The target was a DUF4936 family protein from Burkholderiales.

Target sequence: MSSVVVLVWFRADPARNEECLRSLRALAARIEARFGVRGRFGWRDEPEKNRRTWLESWEPVDAGQESDFVEALGAEAASLGFGELAPGGRFVDVFHWADAAKDAPRCA

Starting minibinder sequence: MAEKYRTIVLDDYISEEVKNEEQKLIAKFFLSLFFENGGDEKGLEVVKEEVESYSEEDKPFLEFLIRYMRRKIEERERQ

A model of the two together, with the target as the first chain:
């Protein structure tokens, strides 16, 4: 069956980097235990703006489970304090691949 | 509260231009940034500003993403 990638990004205060990393590791452990989905994390620093952008990548997620997965991910993140760690919000996007195997008419 | 999310469809055109895992992550981040900011000219302005902080090595790929986003704006305007 088809799978999707769940991407999350948020901006955070670099002074709280260690806290964010600990909470992301805890999140990854909870999600892997529940769904068997591996989380990978990265970040990019903008020292001139005193800002770090964190990126979470969750794949593969079964397309039939994507709504349940996103809901659970959000709930677990909230319980780990991301309401405070990510004050601008966590932005969640689910990426699907266009299914060329269905072979829809090009102009349809 | 239930999490809101957007769904982004990746077509074969963008798949052919994305060569490695780093480019896959960059593409997803910028598409997310674009659509979070409206998926229109305003979103594209935000993306262009973000691109300025990236290395010269990444900029040819990021310019491709900008062209892709402009195409999406034009497609939406035809509807």
């Amino acid at each position: 069956m088809s799978s999707v990638v769940v991407l999350v990004w948020f901006r955070a205060d670099p002074a709280r980097n260690e806290e964010c990393l600990r909470s992301l590791r805890a999140l990854a452990a909870r999600i892997e235990a529940r769904f068997g989905v591996r989380g990978r994390f990265g970040w990019r620093d903008e020292p001139e703006k005193n800002r770090r952008t964190w990126l979470e990548s969750w794949e593969p997620v079964d397309a039939g489970q994507e709504s349940d997965f996103v809901e659970a991910l959000g709930a677990e993140a909230a319980s780990l304090g991301f309401g405070e760690l990510a004050p601008g919000g966590r932005f969640v996007d689910v990426f699907h691949w266009a299914d060329a195997a269905k072979d829809a008419p090009r102009c349809a | 509260m239930a999490e809101k999310y957007r769904t982004i469809v990746l077509d074969d055109y963008i798949s052919e231009e994305v060569k490695n895992e780093e480019q896959k992550l960059i593409a997803k981040f910028f598409l997310s940034l674009f659509f979070e900011n409206g998926g229109d000219e305003k979103g594209l302005e935000v993306v262009k500003e973000e691109v300025e902080s990236y290395s010269e090595e990444d900029k040819p790929f990021l310019e491709f993403l900008i062209r892709y986003m402009r195409r999406k704006i034009e497609e939406r305007e035809r509807q």

All structures and binding effects described here were predicted by computation, and none was measured.

## Round 1: Lys28Val

Lys28Val, in the binder's second helix, left predicted binding essentially unchanged. The lysine had rested against target Val5, Leu7 and Phe95, presumably through its hydrocarbon stem. The shorter valine kept Leu7 and Phe95 but no longer reached Val5. Salt bridges appeared elsewhere, including one from binder Lys24 to target Glu59, without net benefit. The starting design remained the parent sequence.

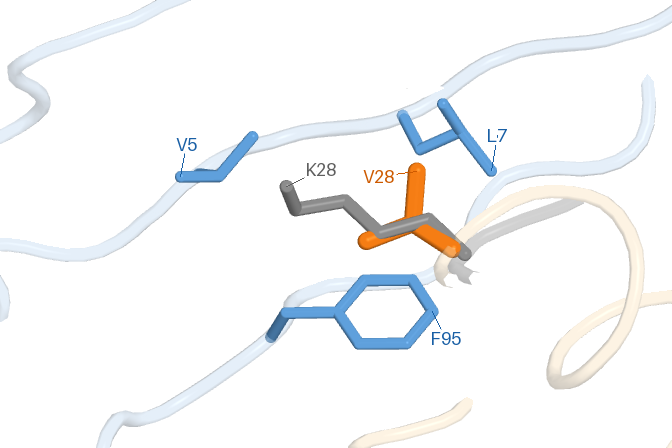
Lys28Val, with the old side chain in gray, the new one in orange, and target Val5, Leu7 and Phe95 in blue. In every panel, a dashed line is a polar contact in that particular model; only those that persist from model to model count as bonds in the text.

## Round 2: Glu36His

Glu36His, further along the second helix, ranked better. Both side chains lay against target Phe91, but histidine also formed a hydrogen bond to target Asp93, which lost its salt bridge with binder Arg6. A hydrogen-bond donor probably suited this acidic neighbor better than another carboxylate did. The change was carried forward.

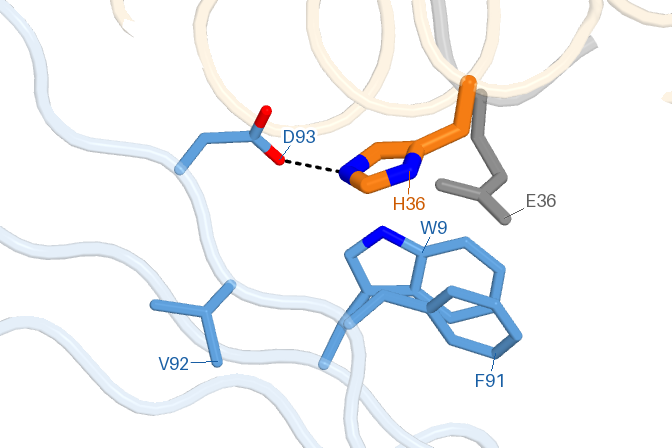
Glu36His with target Trp9, Phe91, Val92 and Asp93.

## Round 3: Ser53Glu

Ser53Glu, in the third helix, was predicted to destabilize the complex. The serine had hydrogen-bonded to target Arg44 through both its backbone and its side chain, whereas the glutamate could not be placed reliably. A longer, negatively charged residue may have fitted poorly near target Glu46 and Glu48. The parent sequence kept Ser53.

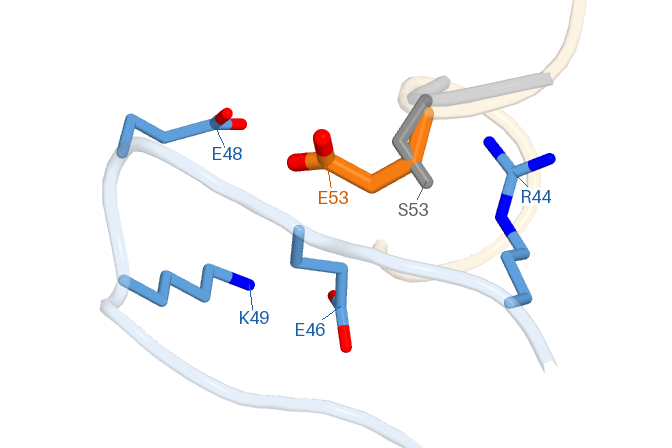
Ser53Glu with target Arg44, Glu46, Glu48 and Lys49.

## Round 4: Leu33Phe

Leu33Phe, in the second helix, ranked about level with the parent sequence and was not kept. Leucine and phenylalanine each leaned on target Trp9, suggesting that either offered enough nonpolar surface. The backbone of target Val92 gained a hydrogen bond from binder His36 and lost its bond with binder Arg6.

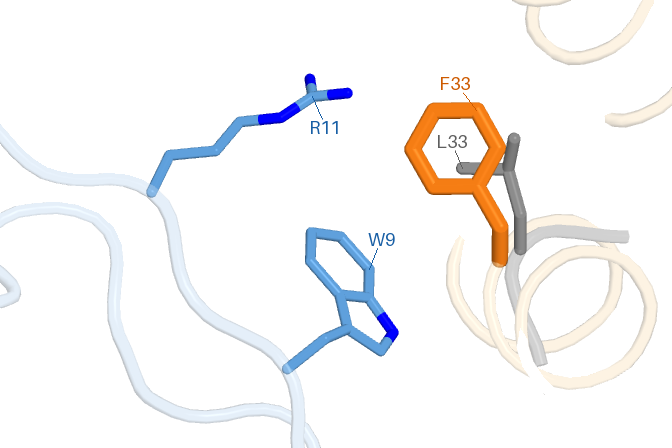
Leu33Phe with target Trp9 and Arg11.

## Round 5: Leu25Tyr + Glu50Thr + Tyr54Glu

Leu25Tyr + Glu50Thr + Tyr54Glu underperformed in silico by a wide margin and was discarded. In the parent sequence, Leu25 in the second helix touched target Leu55, Glu50 in the third formed a salt bridge with target Arg11, and Tyr54 in the following loop lay against target Arg44. None of the replacements had a dependable modelled position. Disruption of those contacts was a plausible cause, but no single change could be blamed.

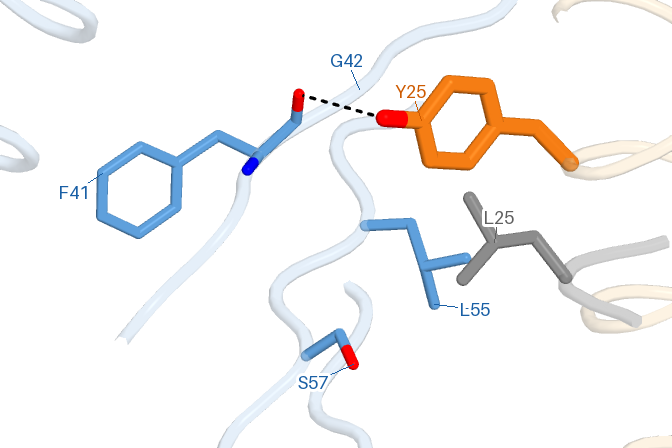
Leu25Tyr with target Phe41, Gly42, Leu55 and Ser57.

## Round 6: Tyr54Trp

With Tyr54Trp, predicted binding was about the same. Tryptophan settled against target Arg44 as tyrosine had, in keeping with the tendency of aromatic rings to lie along arginine side chains. Binder Glu50 gained a salt bridge to the same arginine, to no evident advantage, and Tyr54 stayed.

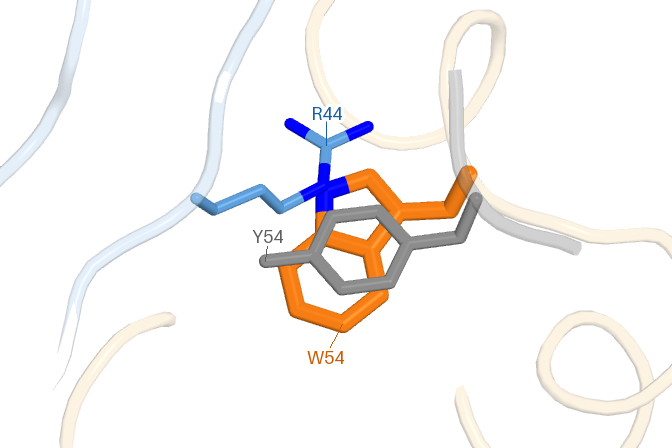
Tyr54Trp with target Arg44.

## Round 7: Leu25Asp

Leu25Asp greatly improved predicted binding. Aspartate preserved the second helix's contact with target Leu55 and added a salt bridge to target Arg40. The gain probably came from pairing with a charge that leucine could not satisfy, a reminder that a nonpolar contact can have a polar partner within reach. In the binder's strand, Arg6 recovered its salt bridge with target Asp93 but lost its backbone bond to target Val92, and Val9 lost contact with target Ala98. Asp25 joined His36 in the parent sequence.

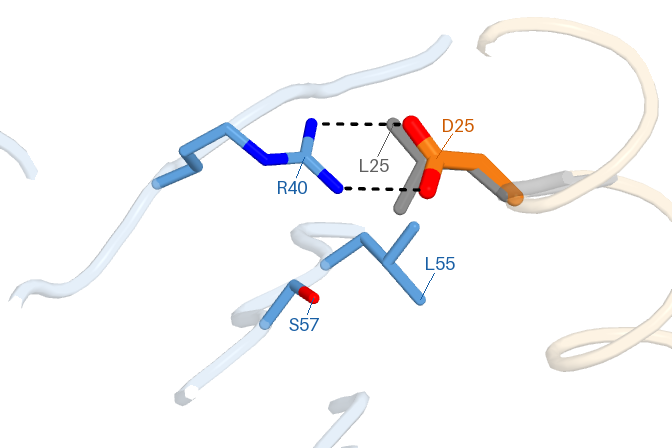
Leu25Asp with target Arg40, Leu55 and Ser57.

## Round 8: Lys28Phe

Lys28Phe made no clear difference to predicted binding. The ring covered target Val5, Leu7 and Phe95, as lysine had, and removed a positive charge close to target Arg40. Binder Lys24 also paired with target Glu59. Although these shifts looked chemically favorable, the design ranked no better, and the change was not adopted.

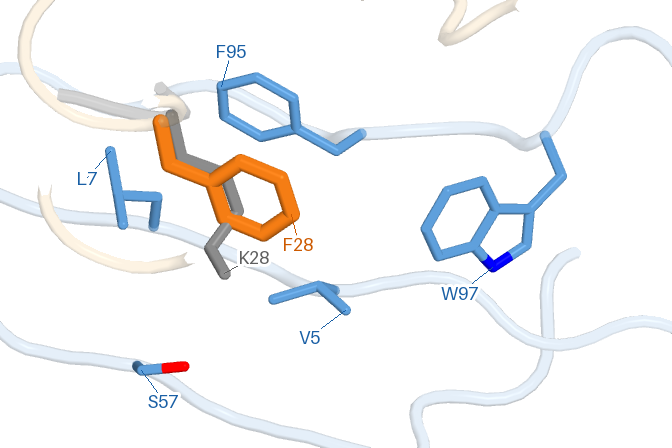
Lys28Phe with target Val5, Leu7, Ser57, Phe95 and Trp97.

## Round 9: Glu21Leu

Glu21Leu, early in the second helix, ranked far worse and was dropped. Neither glutamate nor leucine made a persistent contact with the target, so the contacts did not explain the loss.

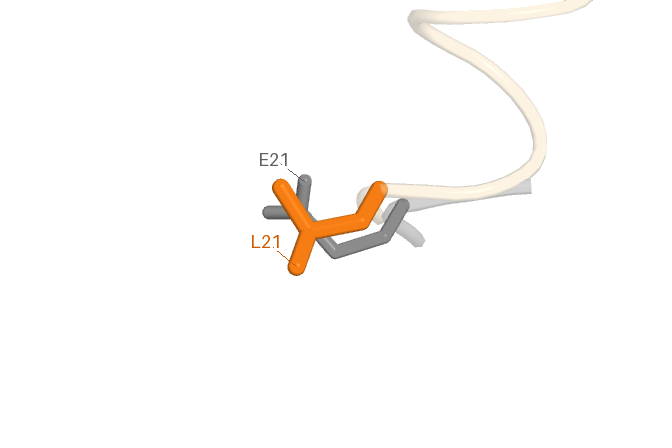
Glu21Leu, with no target residue near enough to be drawn.

## Round 10: Lys4Glu + Ser15Ala + Lys28Ile

Lys4Glu + Ser15Ala + Lys28Ile sharply reduced predicted binding. Position 4, in the binder's opening loop, lost a marginal contact with target Val92, while Ala15 in the first helix sat more firmly against target Trp97 than serine had. Ile28 kept target Leu7 and Phe95 but lost Val5. Valine had done likewise without penalty in round 1, so these modest shifts left the size of the drop unexplained. None of the changes was retained.

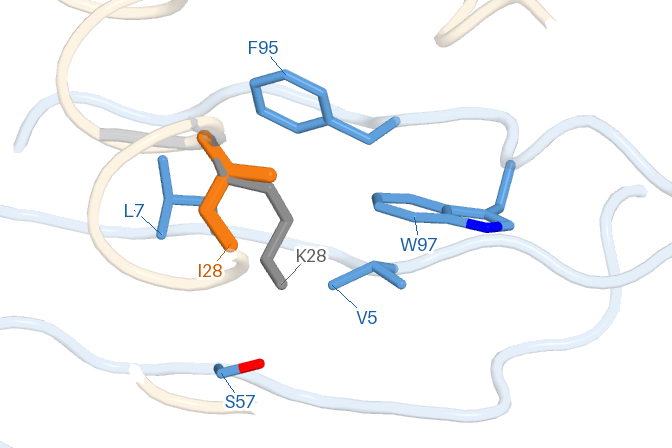
Lys28Ile with target Val5, Leu7, Ser57, Phe95 and Trp97.

## Round 11: Ile8Pro + Val9His + Asp25Tyr

Ile8Pro + Val9His + Asp25Tyr was predicted to destabilize the complex severely. Ile8, in the binder's strand, had made backbone hydrogen bonds with target Val94 and His96 and rested on Asp93 and Phe95. Binder Val9 had only grazed target His96, and binder Asp25 had engaged target Arg40 and Leu55. The positions of all the new residues were uncertain. Proline lacks the amide hydrogen needed for strand pairing, and tyrosine cannot form a salt bridge, so both may have contributed, though their effects were not separated. The parent sequence stood.

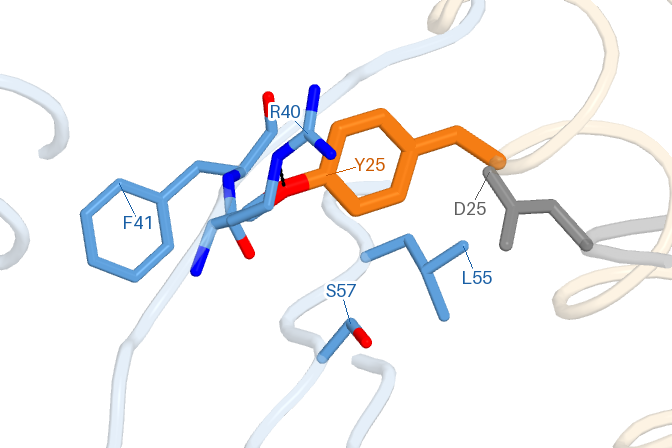
Asp25Tyr with target Arg40, Phe41, Leu55 and Ser57.

## Round 12: Ala2Pro + Leu10Ile + Lys28Phe

Ala2Pro + Leu10Ile + Lys28Phe outperformed the parent sequence in silico. Position 2, in the opening loop, had no lasting target contact before or after. In the strand, Ile10 reproduced leucine's contacts with target Phe95 and Trp97 and its backbone bonds to His96 and Ala98. Phe28 removed the positive charge near target Arg40 and this time reached Trp97 as well as Val5, Leu7 and Phe95.

Elsewhere, binder Lys24 paired with target Glu59, and binder Arg6 traded its salt bridge with target Asp93 for a backbone bond to Val92. Since Lys28Phe alone had been neutral, the improvement could be credited only to the combination. All three changes were carried forward.

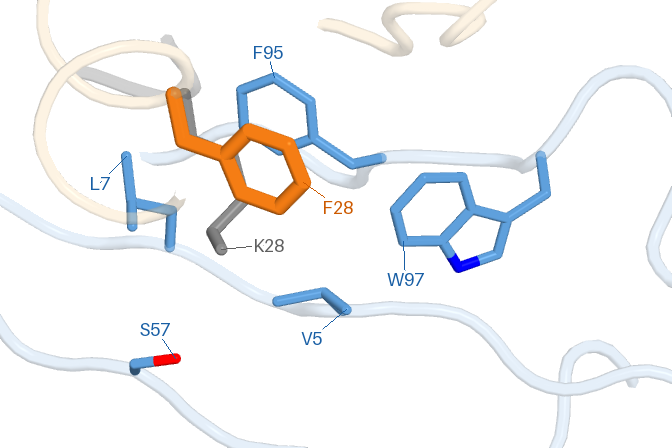
Lys28Phe with target Val5, Leu7, Ser57, Phe95 and Trp97.

## Round 13: Ser15Ala + Glu21Leu + Ile73Ala

Ser15Ala + Glu21Leu + Ile73Ala ranked far worse than the new parent sequence and was set aside. Ala15 again nestled against target Trp97. Binder Glu21 by now formed a salt bridge with target Arg40, while lying near the like-charged Glu59, and leucine made no stable contact in its place. Binder Ser53 also lost a hydrogen bond to target Glu46. Position 73, in the fourth helix, did not engage the target, so any cost of shortening it may have fallen on the binder's own fold.

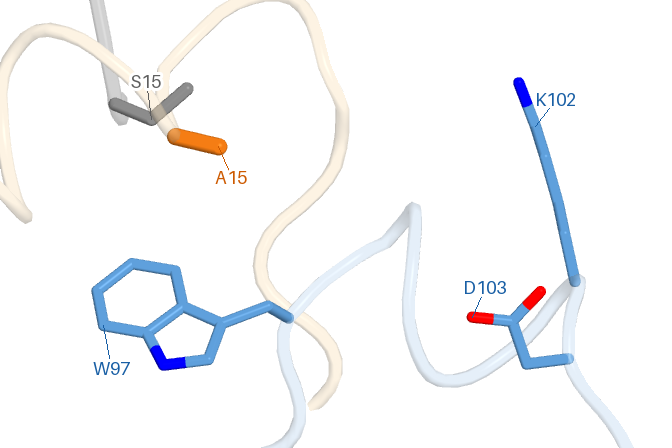
Ser15Ala with target Trp97, Lys102 and Asp103.

## Round 14: Ile10Val + Ser15Ala + Glu21Leu

Ile10Val + Ser15Ala + Glu21Leu left predicted binding roughly unchanged and was not taken up. Val10 preserved isoleucine's side-chain contacts and strand pairing, and Ala15 met target Trp97. Leu21 gave up the salt bridge but here lay against target Arg40. That contact, absent in rounds 9 and 13, may have cushioned the loss, although the designs also differed elsewhere.

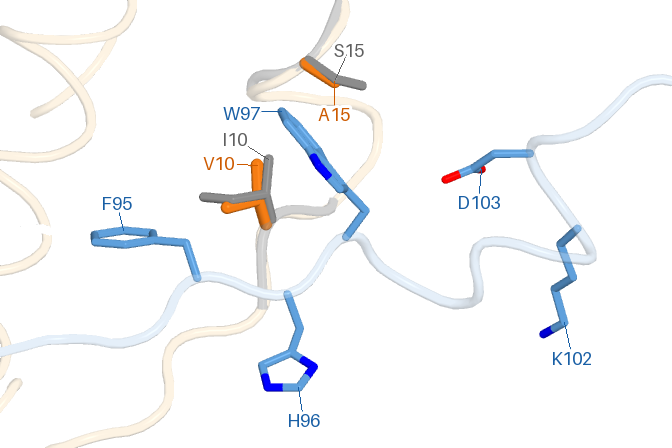
Ile10Val + Ser15Ala with target Phe95, His96, Trp97, Lys102 and Asp103.

## Round 15: Phe28Met

Phe28Met performed on a par with the parent sequence in silico. Methionine reached the same target residues, Val5, Leu7, Phe95 and Trp97, suggesting that this patch needed nonpolar surface more than an aromatic ring. Among the shifts elsewhere, binder Val18 came into contact with target Trp97. Phe28 was retained.

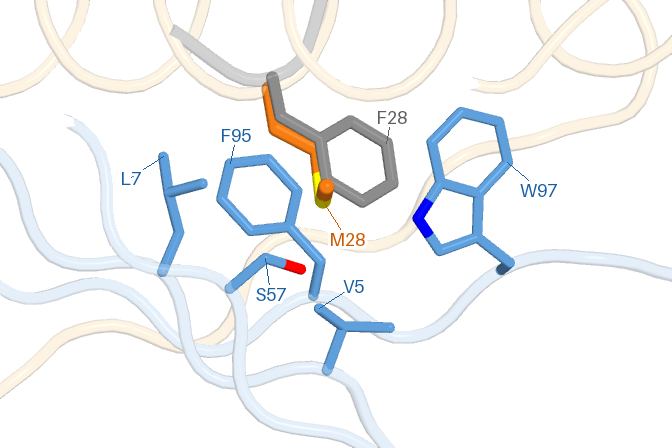
Phe28Met with target Val5, Leu7, Ser57, Phe95 and Trp97.

## Round 16: Phe28Ser

With Phe28Ser, predicted binding was reduced, and the change was rejected. Serine still touched target Leu7 and Phe95 but fell short of Val5 and Trp97. Valine had been tolerated with the same partners in an earlier background, so serine's polarity, as well as its small size, probably made it a poor cover for this hydrophobic patch.

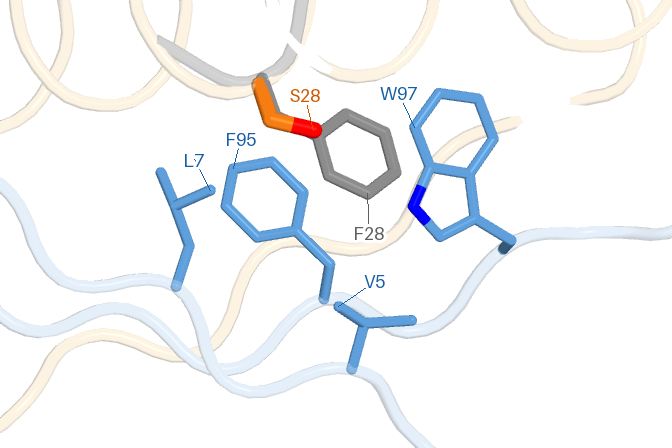
Phe28Ser with target Val5, Leu7, Phe95 and Trp97.

## Round 17: Lys24Gln

Lys24Gln, in the second helix, ranked about the same. The salt bridge to target Glu59 became a hydrogen bond, and glutamine also touched target Trp97, which may have made up for the lost charge pair. The parent sequence kept Lys24.

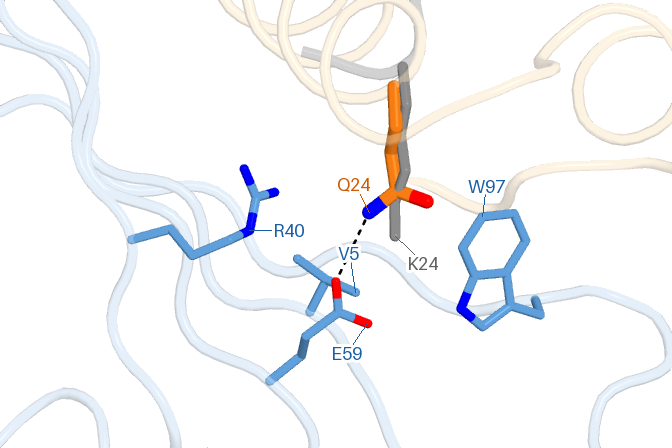
Lys24Gln with target Val5, Arg40, Glu59 and Trp97.

## Final design

The best design came from round 12. It carried Ala2Pro + Leu10Ile + Leu25Asp + Lys28Phe + Glu36His, ranked far better than the starting design, and had a confidently predicted interface.

Final sequence: MPEKYRTIVIDDYISEEVKNEEQKDIAFFFLSLFFHNGGDEKGLEVVKEEVESYSEEDKPFLEFLIRYMRRKIEERERQ

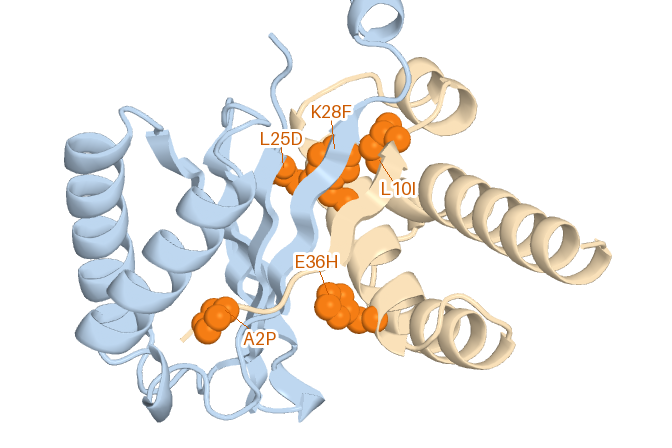
The whole final complex, with the target in pale blue, the binder in pale orange, and side chains that differ from the start as orange spheres.

## What the predictions favored

The predictions favored a binder strand, at positions 6 to 10, paired through its backbone with target residues 92 to 98. Binder Tyr5 flanked it with a hydrogen bond to target Glu66, and aliphatic side chains at 8 and 10 rested on target Phe95. Leucine, isoleucine and valine made the same contacts at position 10.

On the second helix, the clearest predicted gains came from aspartate at 25, facing target Arg40, and histidine at 36, facing target Asp93. Between them, position 28 suited a side chain with substantial nonpolar surface, such as phenylalanine or methionine, and position 33 accepted leucine or phenylalanine against target Trp9. Binder Phe29, Leu31 and Ser32 also lined the interface but were never varied. Further along, binder Glu50 paired with target Arg11 and Arg51, while serine at 53 and an aromatic residue at 54 engaged target Arg44.

The predictions argued against serine at 28, glutamate at 53 and, in most backgrounds tried, leucine in place of Glu21. Proline in the strand and tyrosine at 25 also looked best avoided, although both were tested only alongside other changes.